# Substitutions in an antibody Fv against a DUF721 protein

The target is a DUF721 domain-containing protein from Chitinophagales, possibly just one domain of it. The antibody is modelled against a mostly helical site that mixes hydrophobic, aromatic and charged side chains.

Target sequence: MKHGNVQSLREAIDEVLNTYQLKERINAVSLEQNWELLFGKTIARYTRKIFISDHKLFLTIESAPLREELMYSKTKMIAIINERIAENFITEIIIR

Starting Fv: VH: EVQLQQSGPELVKPGASVKMSCKASGYTFTDPAMNWVKQSHGKSLEWIGRINPYNGDTFYNQKFKGKATLTVDKSSRTAHMELRSLTSADSALYFCVRWGLEVIYGSNYWGQGTTVTVSS VL: DILLTQSPAILSVSPGERVSFSCRASQSIDDLLHWYQQRTNGSPRLVIKYADELVSGIPSRFSGSGSGTDFTLSINSVESEDIADYYCQQSDSSVRTFGGGTKLEIK

Here is the predicted structure of the unmutated complex.
């Protein structure tokens, strides 16, 4: 088993990382393009920033009461996103 | 189908307390927050506060702090509101309300209301 | 608290007429204003959300407009089933508030 070739192991690790990074970026673009279709014009209007990293969705919401309502809704939002965009895409939502 | 079934009418004396219930069915009780609304004289609507059914955290309208206490019993899917030190000003119709974003939850749902009458 | 002032207190109209309900906020609430209908002996029912979005299942004769501090609910051809009290409610503050209501009557 032991691959004494550090270069070969690094190449395999890099390919896996590149594949995951590409998938996450494709899914992120898809979520951004479909944000209003998924959550309606009001949520979209008050969403200042959408940022995805490491299966975490970071939302900047310009309404304190809307932020509060969304905090209660995280589990349903994750389910909607993962059903419509990609399985196992988002695991956590952070609202700022 | 989502339903909020509230307890029946209460006739109470001034100075007493009353505790009413709101039993939820047809949805995940821990989502979204349960709200309570007072309707005086069949017209004025006032938001009393809300409770997070998952952890019991509350947020009250300042006007109702000390008057209303919100609690939940997750095992029975029931929210409760207790009103204390009742006066004639507390005579009203009280609603429990599940509200939140329609796109996420479908619709807002109101209980049928519990009438509280405070008389000597 | 954000004060919502509804006017007039009573609207009396004939069937088929257009009617408009006014709601004014004491400070800008953007479009975070909602309209409810409450029929006699009924619970409030959401009709318009976010100032101008018609709620699913509500007849298309209902519409909403406005932004900031001035908001309007309209029924373009009133029917007898529209007899109710109408309330505006804001969600821009953590402390939700309602207007005092406008009663719609049919002559």
């Amino acid at each position: 088993m032991k691959h004494g070739n550090v270069q070969s192991l690094r190449e395999a690790i890099d390919e896996v990382l590149n594949t995951y990074q590409l998938k996450e970026r494709i899914n992120a673009v898809s979520l951004e393009q479909n944000w209003e279709l998924l959550f309606g014009k009001t949520i979209a209007r008050y969403t200042r920033k959408i940022f995805i990293s490491d299966h975490k969705l970071f939302l900047t919401i310009e309404s304190a009461p809307l932020r509060e309502e969304l905090m209660y809704s995280k589990t349903k939002m994750i389910a909607i996103i993962n059903e419509r965009i990609a399985e196992n895409f988002i695991t956590e939502i952070i609202i700022r | 189908e989502v339903q909020l079934q509230q307890s029946g009418p209460e006739l109470v004396k001034p100075g007493a307390s009353v505790k009413m219930s709101c039993k939820a069915s047809g949805y995940t009780f821990t989502d979204p927050a349960m709200n309570w609304v007072k309707q005086s004289h069949g017209k004025s609507l006032e938001w009393i506060g809300r409770i997070n059914p998952y952890n019991g955290d509350t947020f009250y309208n300042q006007k109702f702090k000390g008057k209303a206490t919100l609690t939940v019993d997750k095992s029975s899917r029931t929210a409760h509101m207790e009103l204390r030190s009742l006066t004639s000003a507390d005579s009203a119709l009280y609603f429990c309300v599940r509200w939140g974003l329609e796109v996420i939850y479908g619709s807002n749902y109101w209980g049928q209301g519990t009438t509280v009458t405070v008389s000597s | 608290d954000i004060l919502l002032t509804q006017s007039p207190a009573i609207l009396s109209v004939s069937p088929g007429e257009r009617v408009s309900f006014s709601c004014r906020a004491s400070q800008s609430i953007d479009d975070l204003l909602h309209w409810y209908q409450q029929r006699t002996n009924g619970s409030p029912r959401l009709v318009i959300k976010y100032a101008d979005e018609l709620v699913s299942g509500i007849p298309s004769r209902f519409s909403g407009s406005g932004s900031g501090t001035d908001f309007t609910l309209s029924i373009n051809s009133v029917e007898s089933e529209d007899i109710a009290d109408y309330y505006c409610q804001q969600s821009d503050s953590s402390v939700r508030t309602f207007g005092g209501g406008t009663k719609l009557e049919i002559k």

The site includes target residues from Phe39 to Tyr46 and from Ser63 to Ile80. Numbering runs sequentially along each chain rather than following an antibody scheme. All structures and outcomes here are computed, and none has been confirmed by experiment.

1. The first trial makes light-chain D92Y and S93T in CDR-L3, where both original residues only graze target Pro65. Predicted binding is about the same, so the starting design remains the current lead. The replacements also just brush Pro65, suggesting that these positions lie at the rim of the interface.

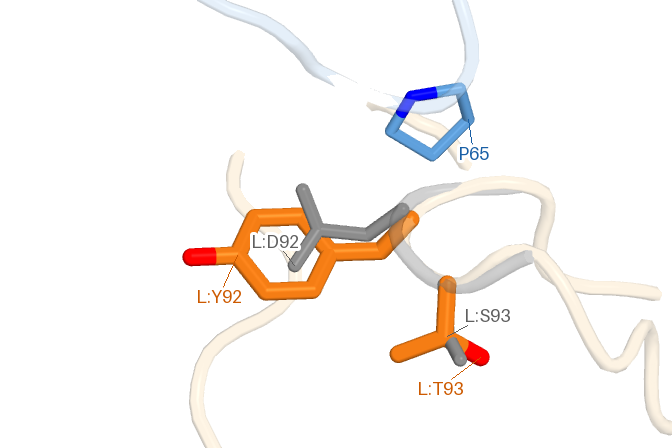
Light-chain D92Y and S93T beside target Pro65, with old side chains in gray, new ones in orange and target residues in blue. Throughout, dashed lines are the polar contacts of just the one model drawn; a bond that most other predictions lack is treated as absent in the text.

2. Heavy-chain I104V shortens a CDR-H3 residue that rests against target Ser73, Lys76 and Met77, while light-chain D92N removes a charge near target Pro65. The variant performs about level with the current lead in silico and is set aside. Heavy-chain Val104 meets target Phe39, Lys76 and Ile80, and a hydrogen bond to target Thr75 appears elsewhere as one to Ser73 disappears. These changes may roughly cancel.

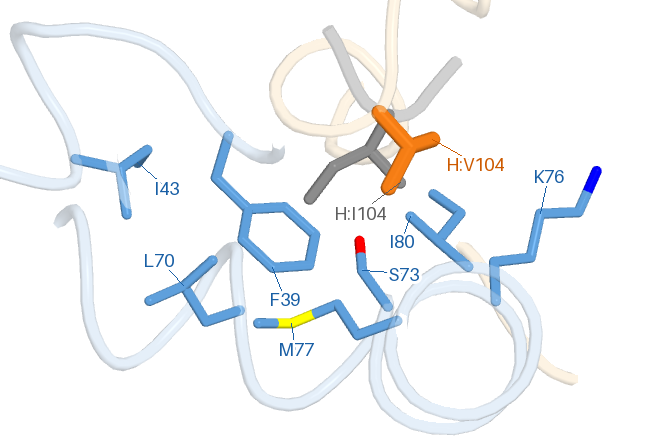
Heavy-chain I104V among target Phe39, Ser73, Lys76, Met77 and Ile80.

3. Heavy-chain R50W replaces a CDR-H2 arginine that forms a salt bridge with target Glu68. Heavy-chain Y105W replaces a CDR-H3 tyrosine that hydrogen-bonds to target Ser73 and the Tyr72 backbone and lies against Lys76. The pair is predicted to bind worse. No reliable pose emerges, but tryptophan cannot supply the positive charge facing Glu68, which is one plausible cost.

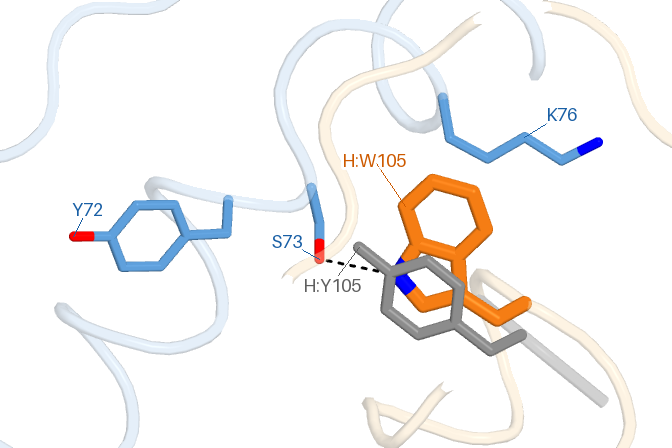
Heavy-chain Y105W with target Tyr72, Ser73 and Lys76.

4. This trial combines heavy-chain N52M and V103W with light-chain D30V and D92F. Heavy-chain Asn52 contacts target Tyr72 and heavy-chain Val103 contacts target Phe39, while the light-chain aspartates skim target Arg45, Tyr46 and Pro65. The result is expected to be a weaker binder. Its placement is too uncertain to show contacts. Tryptophan may be too bulky beside Phe39, although any of the substitutions could contribute.

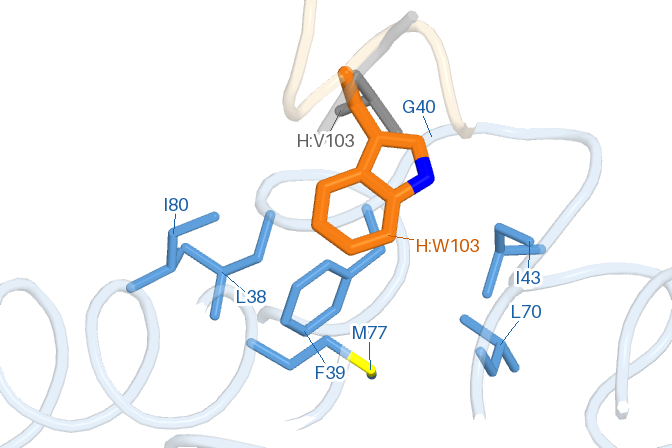
Heavy-chain V103W with target Phe39, Ile43, Leu70, Met77 and Ile80.

5. Heavy-chain P32G and E102P accompany light-chain D31I and S91V. Light-chain Asp31, in CDR-L1, has a salt bridge to target Arg45 and a hydrogen bond to Tyr46, whereas the others make little or no steady contact. This design outperforms the current lead in silico, and all four substitutions are carried forward. Light-chain Ile31 now leans on Arg45, while light-chain Asp30 takes over the salt bridge and light-chain Ser94 gains a hydrogen bond to target Glu68. Adding packing while keeping a charge partner for Arg45 may help, as may altered loop shapes from glycine and proline, but the effects cannot be separated.

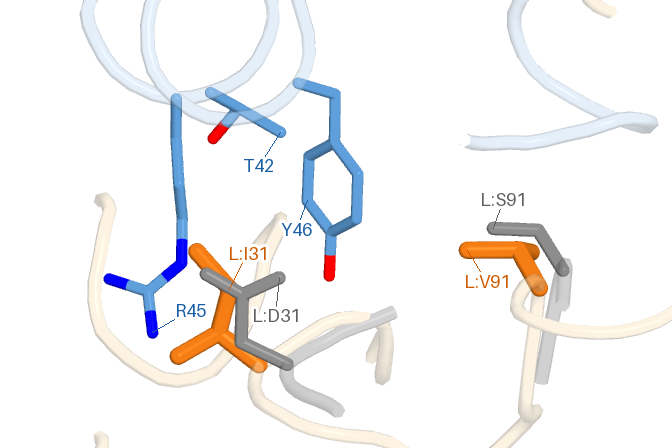
Light-chain D31I and S91V with target Thr42, Arg45 and Tyr46.

6. Next come heavy-chain G32W and light-chain I29M, E53A and R96N. The first two positions have little or no target contact. Light-chain Glu53 touches target Lys41 and hydrogen-bonds to Thr42, and light-chain Arg96 forms a salt bridge with target Glu69. The variant is predicted to bind far worse. It cannot be placed with confidence, though removing charged partners from both helices is a likely contributor.

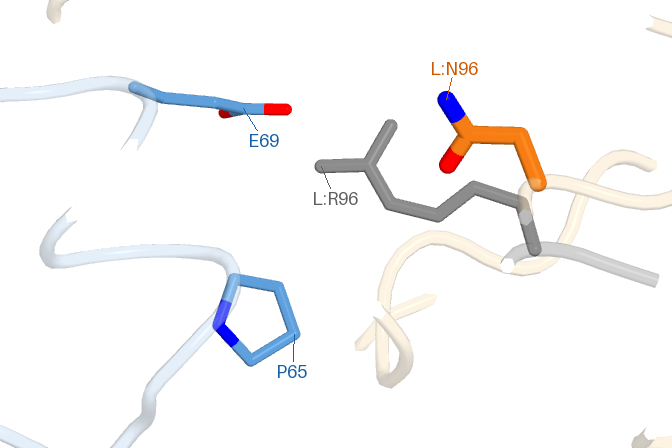
Light-chain R96N with target Pro65 and Glu69.

7. Light-chain D30E lengthens the acid that engages target Arg45 and Tyr46, and light-chain R96G removes the side chain paired with target Glu69. Together they underperform in silico. Light-chain Glu30 preserves the aspartate's interactions and adds packing against Tyr46. The glycine makes no lasting contact, however, and light-chain Ser94 loses its bond to target Glu68, making the missing arginine the likelier cause.

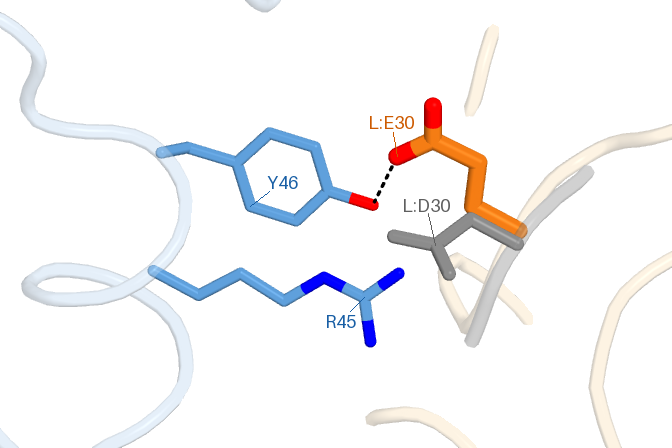
Light-chain D30E with target Arg45 and Tyr46.

8. Heavy-chain G32I enlarges a CDR-H1 residue at the edge of target Tyr72, while light-chain I31Y replaces the isoleucine lying against target Arg45. A weaker binder is expected. Both positions keep similar contacts, and heavy-chain Tyr105 even regains a hydrogen bond to the Tyr72 backbone, so the contacts do not explain the decline.

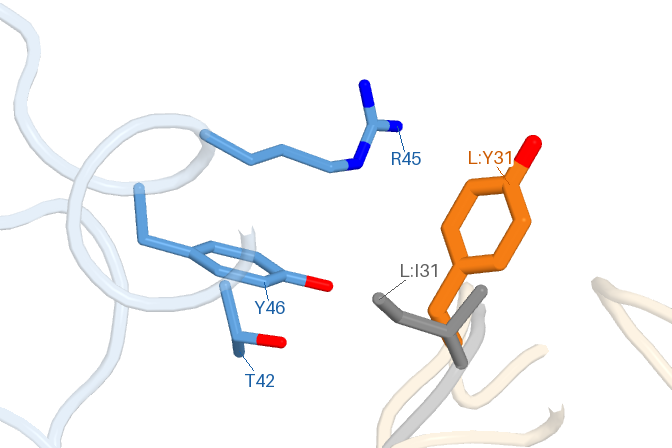
Light-chain I31Y with target Thr42, Arg45 and Tyr46.

9. Heavy-chain N52R alters a neighbour of target Tyr72, and heavy-chain L101Y alters the CDR-H3 leucine nestled against target Ile43, Glu69 and Leu70. The design underperforms in silico by a wide margin, with no dependable pose. A larger, more polar tyrosine may fit poorly in the leucine's space, though the arginine could also be responsible.

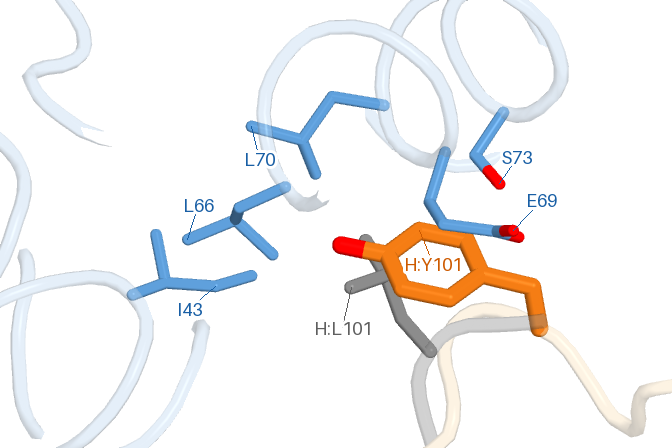
Heavy-chain L101Y among target Ile43, Leu66, Glu69, Leu70 and Ser73.

10. Heavy-chain Y54N in CDR-H2 and S107T in CDR-H3 change residues with no persistent target contact. The variant is predicted to bind better and becomes the current lead. Neither new residue engages the target steadily either, so the contacts leave the gain unexplained. An indirect effect on loop shape is possible.

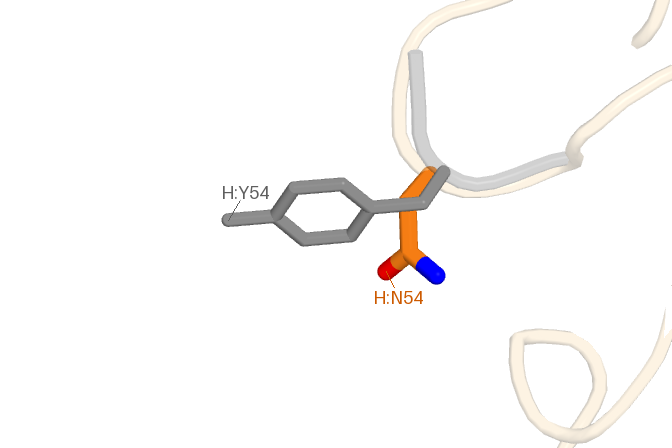
Heavy-chain Y54N, with no target residue near enough to be drawn.

11. Heavy-chain A33Y and G100H enlarge an alanine that sits against target Tyr72 and a glycine that grazes target Glu69. This is expected to be a weaker binder than the current lead. The tyrosine reaches target Glu68 as well as Tyr72, and the histidine brushes Glu69 and Ser73, but heavy-chain Asn52 loses its packing on Tyr72. The added bulk may displace a neighbour that already fits.

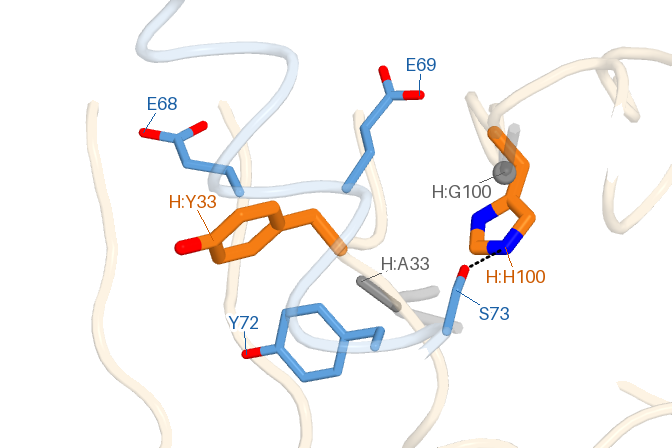
Heavy-chain A33Y and G100H with target Glu68, Glu69, Tyr72 and Ser73.

12. Heavy-chain G32Y and N52L join light-chain D92S and S94H. The main existing contacts are heavy-chain Asn52 against target Tyr72 and the hydrogen bond from light-chain Ser94 to target Glu68. Predicted binding worsens. Light-chain His94 trades that bond for contact with target Ala64, while CDR-H3 loses packing against target Ile43, Leu70 and Lys76. The combination seems to loosen the fit beyond the substituted positions.

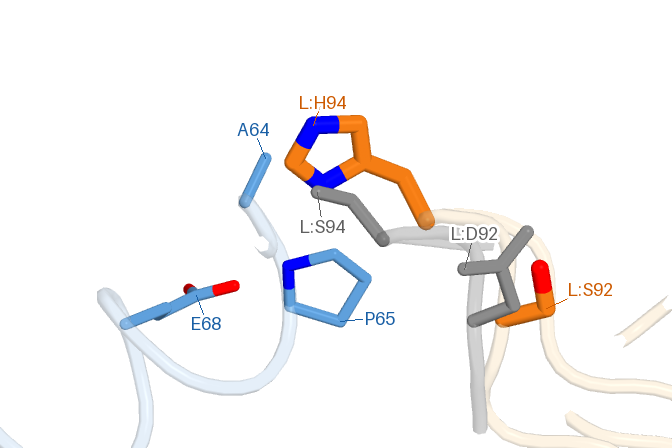
Light-chain S94H and D92S with target Ala64, Pro65 and Glu68.

13. Heavy-chain Y105D and N108D put acids into CDR-H3, where the tyrosine rests on target Lys76 and the asparagine has no stable contact. The design is expected to be a stronger binder, and both substitutions are kept. Neither aspartate holds a steady contact, but other residues rearrange. Heavy-chain Leu101 shifts from target Ile43 and Glu69 to Tyr72, heavy-chain Pro102 meets target Leu66, and heavy-chain Asn52 now hydrogen-bonds to Tyr72. The benefit may come from this reseating of the loop.

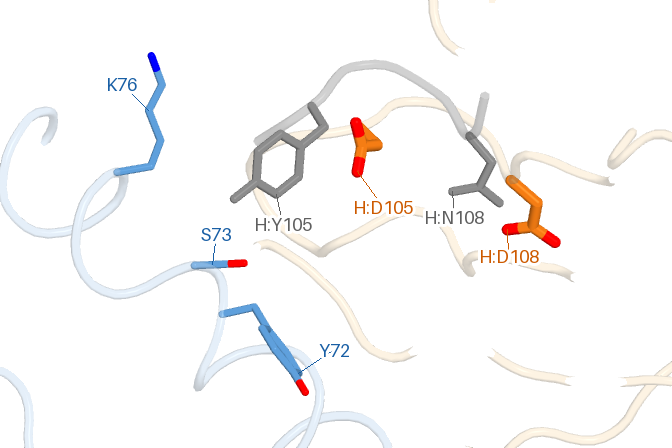
Heavy-chain Y105D and N108D with target Tyr72, Ser73 and Lys76.

14. Heavy-chain V103M lengthens the valine tucked against target Phe39, Lys76 and Met77, and light-chain D30F replaces the partner of target Arg45 and Tyr46. The variant is predicted to bind far worse, and its pose is unresolved. Phenylalanine can form neither the salt bridge nor the hydrogen bond, and methionine may overfill the valine's space. Trial 4 changes both positions too, so their effects remain entangled.

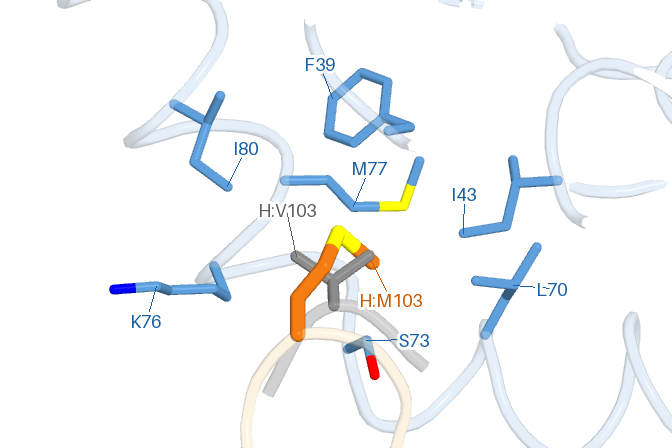
Heavy-chain V103M among target Phe39, Leu70, Lys76, Met77 and Ile80.

15. Light-chain I31S shrinks the residue covering target Arg45 and Tyr46, while light-chain Y50I replaces the CDR-L2 ring lying on target Thr42. A much weaker binder is expected. The serine makes no steady contact, the new isoleucine only skims target Lys41 and Thr42, and light-chain Ser94 again loses its bond to target Glu68. Reduced packing along the Thr42 helix probably contributes.

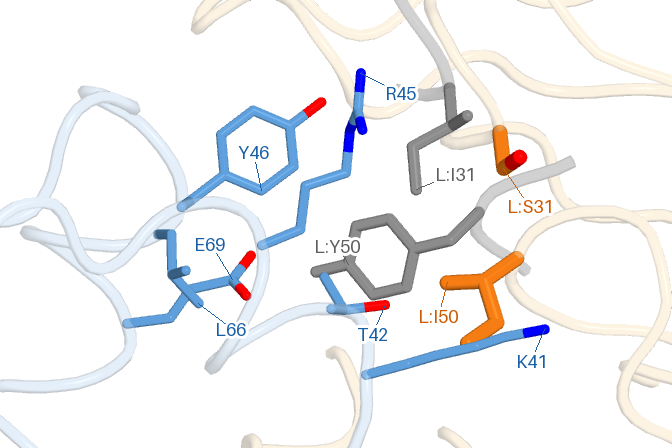
Light-chain Y50I and I31S with target Lys41, Thr42, Arg45 and Tyr46.

The best design comes from trial 13. It carries heavy-chain P32G, Y54N, E102P, Y105D, S107T and N108D with light-chain D31I and S91V. It is predicted to bind far better than the starting Fv, with moderate confidence in the modelled interface.

Final Fv: VH: EVQLQQSGPELVKPGASVKMSCKASGYTFTDGAMNWVKQSHGKSLEWIGRINPNNGDTFYNQKFKGKATLTVDKSSRTAHMELRSLTSADSALYFCVRWGLPVIDGTDYWGQGTTVTVSS VL: DILLTQSPAILSVSPGERVSFSCRASQSIDILLHWYQQRTNGSPRLVIKYADELVSGIPSRFSGSGSGTDFTLSINSVESEDIADYYCQQVDSSVRTFGGGTKLEIK

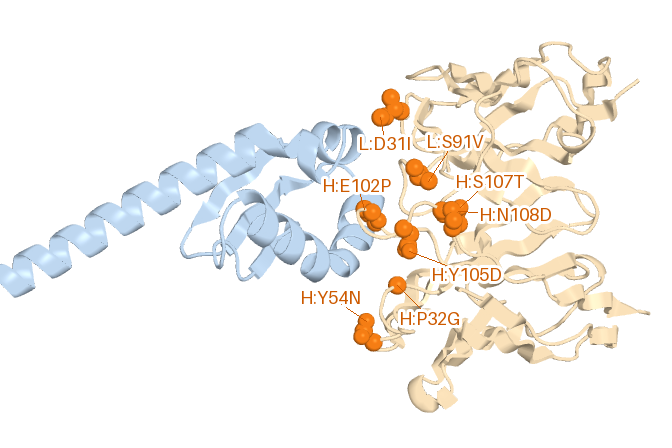
The final complex, with the target in pale blue, the antibody in pale orange and side chains that differ from the start as orange spheres.

Against this target, the predictions favor a compact hydrophobic CDR-H3 tip. Heavy-chain Leu101, Pro102, Val103 and Ile104 together cover target Phe39, Leu66, Leu70, Tyr72, Lys76 and Met77, with small heavy-chain Ala33 and polar Asn52 flanking Tyr72. Around that core, they favor complementary charges: heavy-chain Arg50 for target Glu68, light-chain Arg96 for target Glu69, and an acid at light-chain position 30 for target Arg45. In the light chain, Ile31, Leu32 and Tyr50 supply aliphatic and aromatic packing along the helix from target Thr42 to Tyr46, while Glu53 and Ser94 supply hydrogen bonds.

The predictions disfavor combinations that remove those charges, trim the light-chain packing, or add bulk at heavy-chain positions 32, 33, 52, 100, 101 or 103. They also favor some loop substitutions that make no direct contact. Because every trial changes several residues, each preference at a single position remains an inference.